User: The target is a bacterial co-chaperone DjlA N-terminal domain-containing protein: MTDIQFSTDDEIDNAIRAVLCAAFCAEDAEELRRVVRLRLPSAPTPVQIVDAVCAELRWRGRLEFEEQRRLQAAQVLAAFFDLPTSEREAISLMGAV

The starting design is a 63-residue minibinder: SRALAEVENFVDFILSQVKPDSSPRKIDAAIFFTQQNIEYYRGDEEARRLAEELLERLRRLRQ

Modelled complex:
Amino acid sequence: MTDIQFSTDDEIDNAIRAVLCAAFCAEDAEELRRVVRLRLPSAPTPVQIVDAVCAELRWRGRLEFEEQRRLQAAQVLAAFFDLPTSEREAISLMGAV
Amino acid sequence: SRALAEVENFVDFILSQVKPDSSPRKIDAAIFFTQQNIEYYRGDEEARRLAEELLERLRRLRQ
Repeated sequence: MTDIQFSTDDEIDNAIRAVLCAAFCAEDAEELRRVVRLRLPSAPTPVQIVDAVCAELRWRGRLEFEEQRRLQAAQVLAAFFDLPTSEREAISLMGAV
Repeated sequence: SRALAEVENFVDFILSQVKPDSSPRKIDAAIFFTQQNIEYYRGDEEARRLAEELLERLRRLRQ
């Protein structure tokens, strides 16, 4: 198993914040972070984090431009967490159809 | 404004991740994302200026 996982609470929180703040530009990022955390397992992968953010925003009727936002999220996570190319592509596939 | 709140959250995130001893690659990525924010919020002067202030700080770290 070589999947990248976020294992500490700080890593998970930073990854969620990165997606919410830098890719989805959410004004209520702290509230959303706490709720998104509830959608995630104890050691989420980058794809799981992005999927959880999208699921929460979709449920709230706030998910727009999903393909663009997923691409941005992949770039943000790659920049701050050194993701391999395969993970970047996996994150963006939901928006590509 | 909503735009200002969004940029404030972005700025807080970047400043939590980028330190003077961060790698040049990480600082350059932060610069790139900040430039995108400046363009995205060009219709909100207050939000844009906050992002421009961040950009200036990041460029100083790069010197």

Where is the site?

Reply: It spans the target's helical residues from Asn14 to Ala22, the Cys25 to Asp28 loop, Ala29, and helical residues from Arg69 to Phe81. All structures and binding outcomes here are computed, not measured. The starting design cannot be placed reliably on the target.

User: Should the binder swaps Arg2Gln and Phe13Ile go into the affinity-maturation round?

Reply: No; they seem to undermine predicted binding. Both sit in helix 1, but neither version docks convincingly, so contacts cannot explain the drop. The start remains the working design.

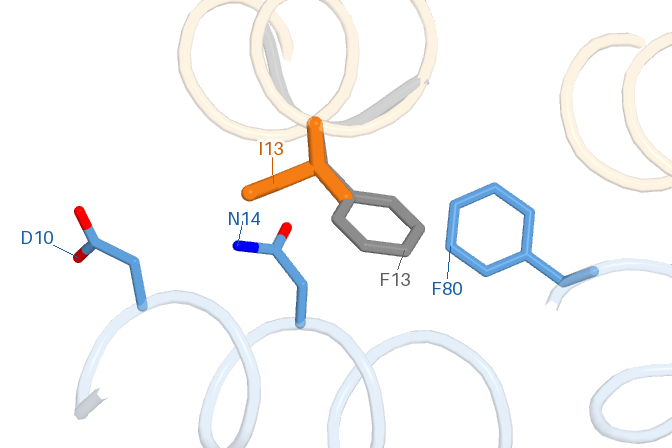
Phe13Ile, with the old binder laid onto the new pose, old side chain gray, new orange, and target Asp10, Asn14 and Phe80 blue. Here and below, any dashes link polar atoms that lie close in one sampled model; a bond that most other predictions lack is treated as absent in the text.

User: Is a design with Lys26Arg and Ala30Gly predicted to bind weaker or stronger than the working design?

Reply: Much stronger, the prediction says, and a credible pose emerges. In helix 2, Arg26 lies against target Phe80 and hydrogen-bonds to its backbone, while Gly30 just grazes that residue. Arginine's reach and the room glycine leaves may both help. The pair enters the working design.

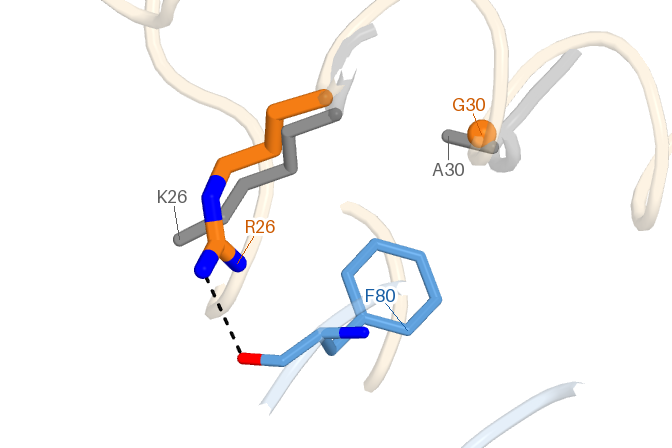
Lys26Arg and Ala30Gly beside target Phe80.

User: Report the expected binding outcome of Tyr40Arg.

Reply: Likely improved, so it is carried forward. This helix 2 position gives up a hydrogen bond to target Arg69 and rests on target Cys25 instead. The new packing may outweigh having a positive charge near Arg69.

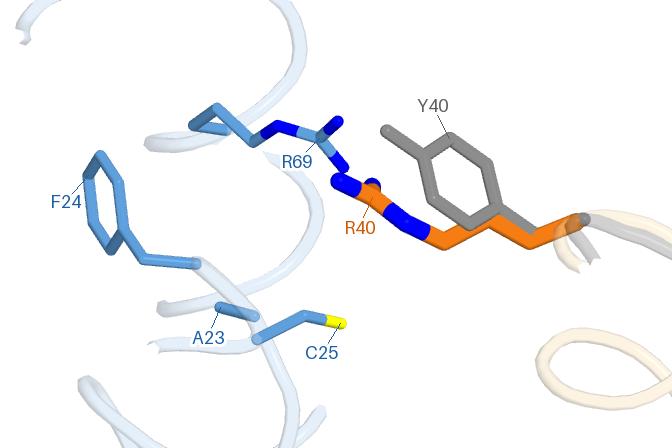
Tyr40Arg with target Phe24, Cys25 and Arg69.

User: Does Val18Glu belong in the maturation round?

Reply: No; predicted binding falls sharply, and the pose becomes unreliable. Val18, in a binder loop, only brushes target Phe80. Charge may be unwelcome near that ring, though so light a contact hardly explains the loss.

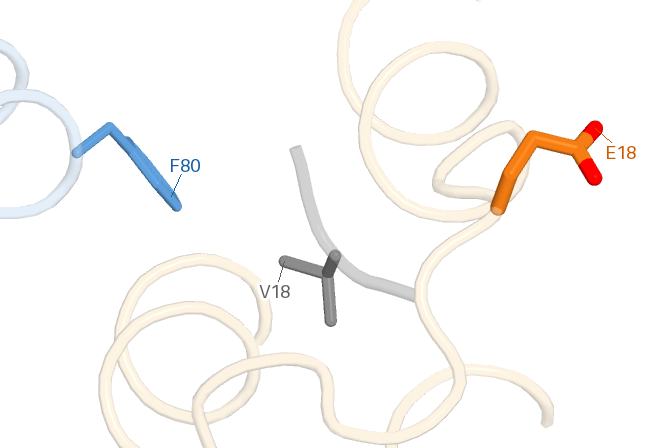
Val18Glu, laid onto the earlier design's pose, near target Phe80.

User: Would Asn9Gln with Phe33Ser make predicted binding weaker or stronger?

Reply: Far weaker, most likely, with no dependable pose. In the working design, Asn9 in helix 1 hydrogen-bonds to the backbone of target Ala26 and Glu27. Phe33 in helix 2 covers target Gln72, Gln75, Val76, Ala79 and Phe80. Glutamine may overshoot the loop, and serine offers little nonpolar surface; either could be responsible.

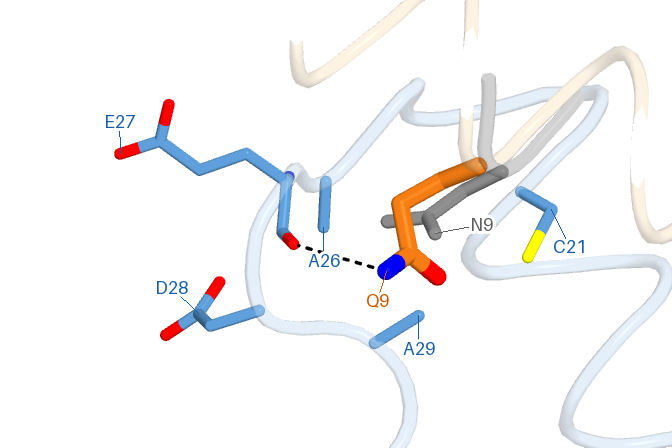
Asn9Gln with target Ala26, Glu27 and Asp28.

User: What is expected of Glu6Arg with Ile14Glu?

Reply: Predicted binding is badly impaired. In helix 1, Glu6 lies against target Cys25 and Glu27; arginine keeps those contacts, adding a salt bridge to Glu27 and a hydrogen bond to Cys25's backbone. However, Glu14 scarcely reaches target Phe80, which Ile14 packs against. Binder Gln17 shifts from Phe80 to target Asn14, and Arg26 loses its backbone bond. Disruption around Phe80 may outweigh the gains.

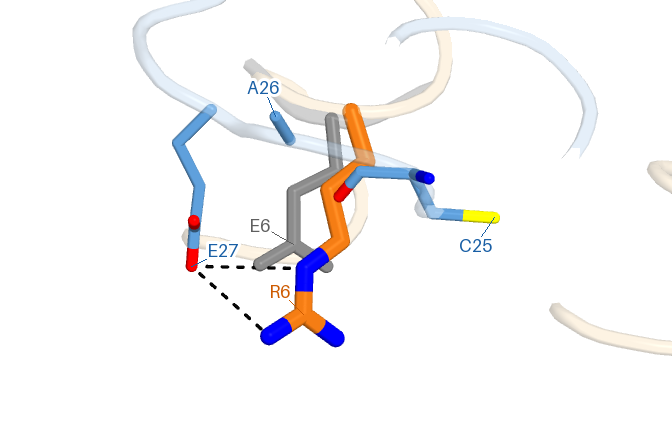
Glu6Arg with target Cys25, Ala26 and Glu27.

User: Should Glu6Leu go forward?

Reply: No; it seems to undermine modelled binding severely. Leucine removes the like-charge pairing with target Glu27 and fits against Cys25, Ala26 and Glu27, while binder Ser16 gains a hydrogen bond to target Arg17. These contacts don't explain the result.

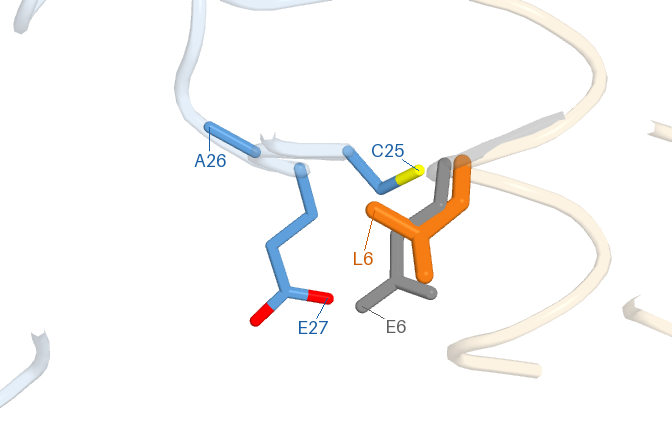
Glu6Leu with target Cys25, Ala26 and Glu27.

User: Is a design with Gly30Trp and Phe33Met expected to bind weaker or stronger?

Reply: Much weaker, by prediction, and the design no longer docks reliably. Tryptophan may crowd target Phe80, which Gly30 only skims, while flexible methionine may not replace Phe33's flat ring across Val76, Ala79 and Phe80.

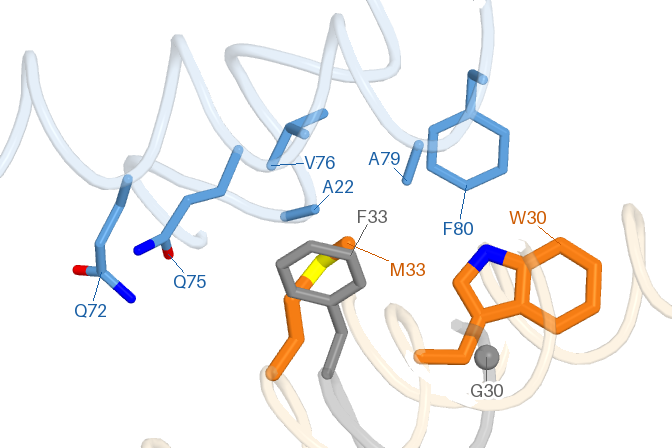
Gly30Trp and Phe33Met with target Val76, Ala79 and Phe80.

User: Report the expected outcome of Phe10Leu with Ile14Ser.

Reply: Likely greatly impaired, with an uncertain pose. In helix 1, Phe10 rests on target Ala22 and Ile14 on target Phe80. Both swaps shrink a nonpolar side chain, plausibly leaving gaps.

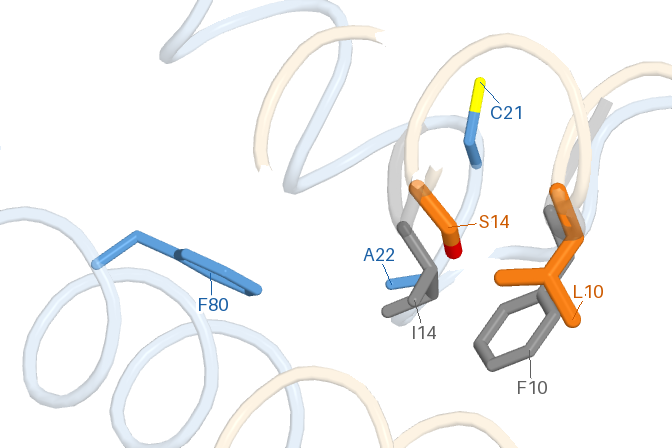
Phe10Leu and Ile14Ser with target Cys21, Ala22 and Phe80.

User: Should Glu6Asp enter the maturation round?

Reply: No; predicted binding drops steeply. Aspartate hydrogen-bonds to target Glu27's backbone but lacks glutamate's packing against Cys25 and Glu27. Binder Ala5 and Asn9 also lose contacts with Glu27, so the shorter side chain may unsettle helix 1 against the loop.

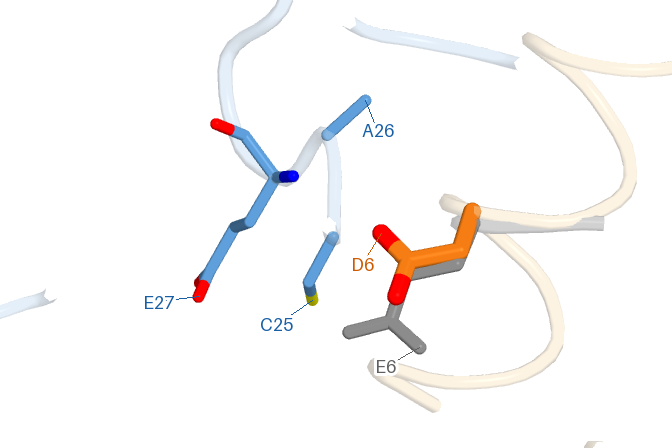
Glu6Asp with target Cys25, Ala26 and Glu27.

User: Would Ala5His with Gly30Ile leave modelled binding weaker or stronger?

Reply: Far weaker, most likely, and the binder's placement is doubtful. Ala5 in helix 1 sits against target Glu27, and Gly30 is next to target Phe80. Branched isoleucine may crowd that ring, but histidine's share cannot be separated.

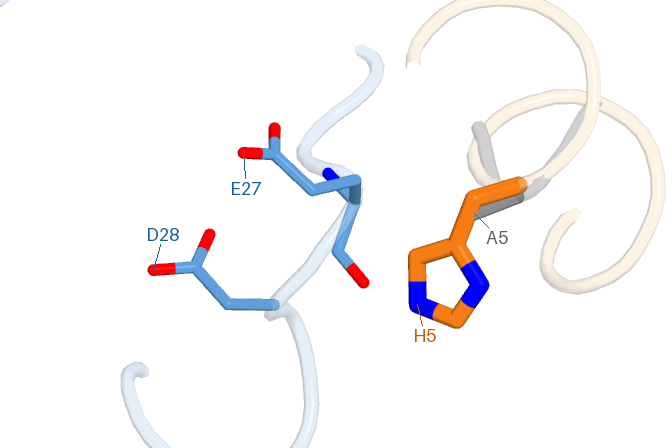
Ala5His, laid onto the earlier design's pose, with target Glu27 and Asp28.

User: What is the expected outcome of Gln17Lys with Ala29Asn?

Reply: Computed binding is much impaired. Binder Gln17 in helix 1 and Ala29 in helix 2 both lean on target Phe80. Lysine adds contact with Phe81 and asparagine with Ala79, but binder Arg2 loses its salt bridge to target Glu27, and Arg26 its bond to Phe80's backbone. The larger side chains may nudge the binder out of position.

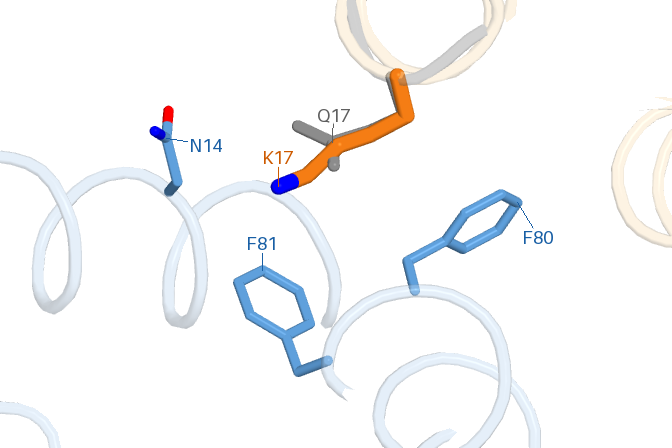
Gln17Lys with target Asn14, Phe80 and Phe81.

User: Should Asn9Ser with Phe33Leu go forward?

Reply: No; together they seem to cost much of the predicted binding. Serine loses Asn9's hydrogen bonds to the target loop. Leucine keeps target Val76 and Phe80 but not Gln72, Gln75 or Ala79, and binder Gln36 loses its hydrogen bond to Gln72. Both replacements may be too small.

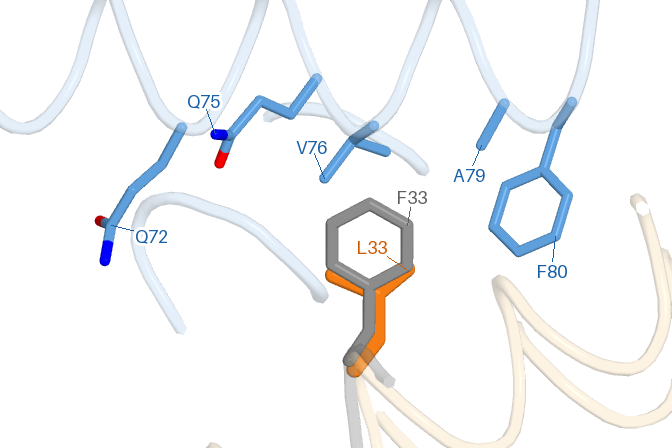
Phe33Leu with target Gln72, Gln75, Val76, Ala79 and Phe80.

User: Is a design with Gln17Arg alone predicted to bind weaker or stronger?

Reply: Much weaker, according to the prediction, with no trustworthy pose. Glutamine lies against target Phe80. Taken with the lysine design, this suggests that a long, positive side chain fits poorly here.

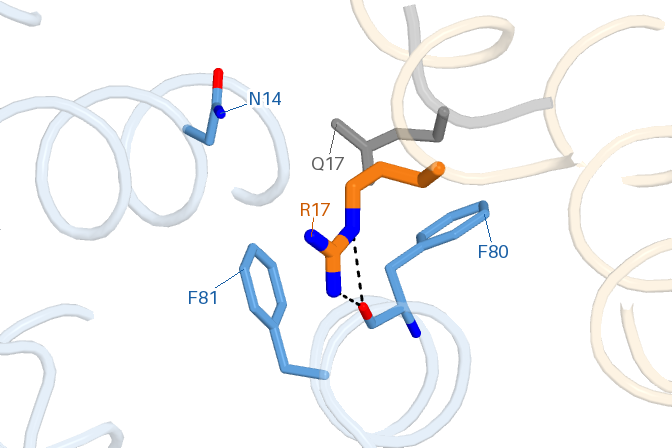
Gln17Arg with target Asn14, Phe80 and Phe81.

User: Report the expected outcome of Arg25Leu.

Reply: Likely severely impaired, and the docking turns uncertain. Arg25 in helix 2 makes only glancing contact with target Ala79, which doesn't account for so large an effect.

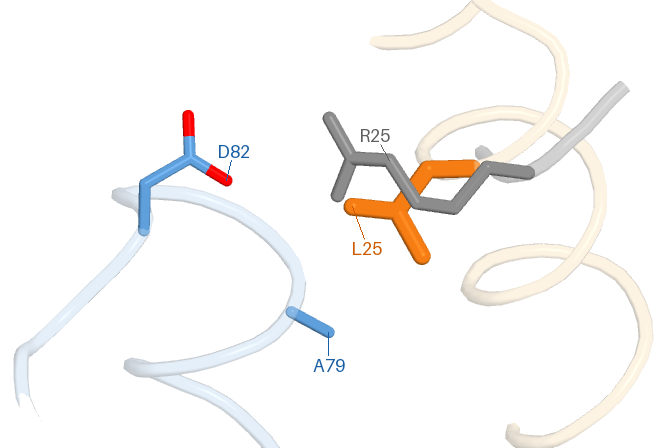
Arg25Leu with target Ala79 and Asp82.

User: Should Phe13Ile with Gly30Trp go into the maturation round?

Reply: No; predicted binding collapses, along with confidence in the pose. Phe13 spans target Arg17, Ala18, Cys21, Ala22, Val76 and Phe80, a surface isoleucine probably cannot cover. Tryptophan may again crowd Phe80, so neither swap can be singled out.

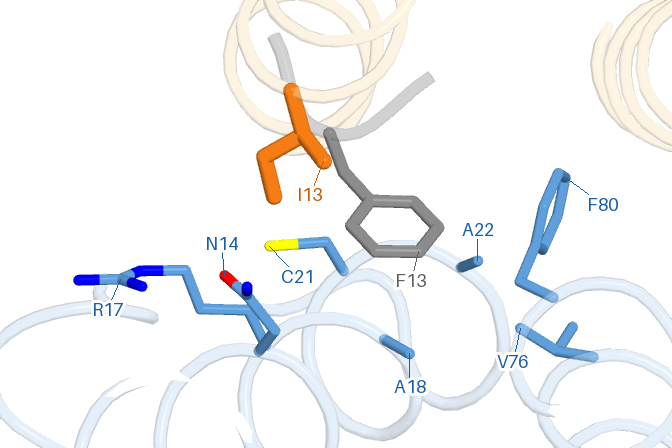
Phe13Ile, laid onto the earlier design's pose, with target Arg17, Ala18, Cys21, Ala22, Val76 and Phe80.

User: Would Ala5Arg with Asn37Gln make predicted binding weaker or stronger?

Reply: Stronger, most likely. Arg5 keeps alanine's contact with target Glu27 and adds a salt bridge. In helix 2, Gln37 brushes target Ala22 as well as the Cys25 that asparagine grazes. The charge pairing is a plausible reason, though the swaps come together. Both join the working design.

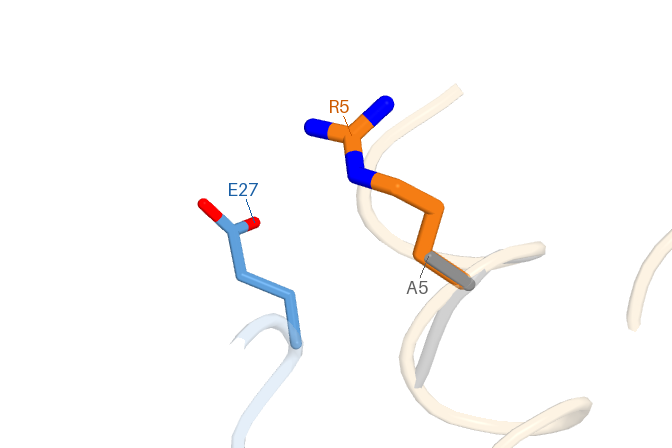
Ala5Arg with target Glu27.

User: What is expected of Glu6Trp with Arg26Tyr?

Reply: Modelled binding is heavily impaired, and no pose is convincing. Glu6 fits against target Cys25 and Glu27, and Arg26 against target Phe80. Bulky rings may not fit where these flexible side chains do.

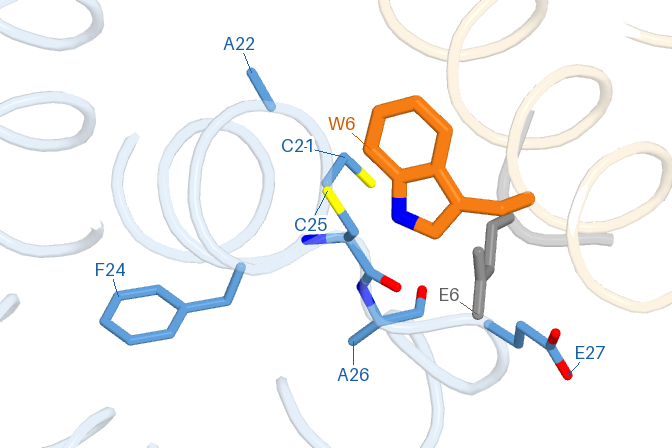
Glu6Trp with target Cys25, Ala26 and Glu27.

User: Which design is best overall?

Reply: The one carrying Ala5Arg, Lys26Arg, Ala30Gly, Asn37Gln and Tyr40Arg, which has a confidently modelled interface and far better predicted binding than the start: SRALREVENFVDFILSQVKPDSSPRRIDAGIFFTQQQIERYRGDEEARRLAEELLERLRRLRQ

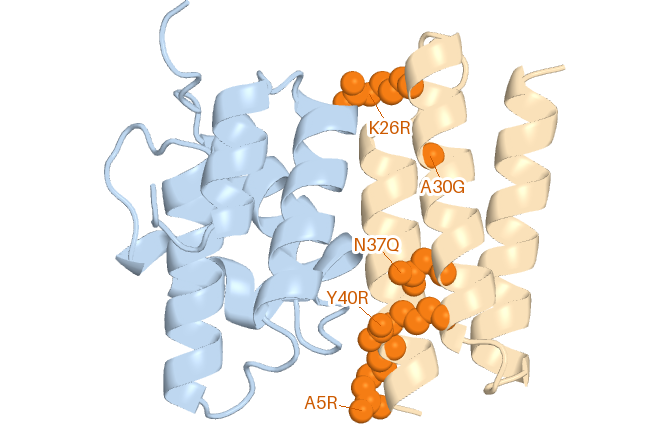
The final complex, with the target pale blue, the binder pale orange and side chains that differ from the start as orange spheres.

User: What does this target want from a binder?

Reply: The predictions favor surrounding target Phe80 with binder Phe13, Ile14, Gln17, Arg26, Ala29 and Phe33, leaving glycine at 30. Aromatic rings at 10, 13 and 33 cover the nonpolar surface of target Ala18, Cys21, Ala22, Val76 and Ala79. At the target loop, the predictions favor arginines at binder positions 2 and 5 pairing with Glu27, Asn9 bonding to the backbone, and Glu6 despite its like charge. Binder Arg40 rests on target Cys25, and Gln36 hydrogen-bonds to target Gln72.

They disfavor positive side chains at binder position 17, glutamate at 18, leucine at 25, and every replacement tried at 6. Designs with bulk at 30, nonaromatic side chains at 10, 13 or 33, a polar residue at 14 or a change at 9 also fare poorly, though that evidence comes only from paired swaps.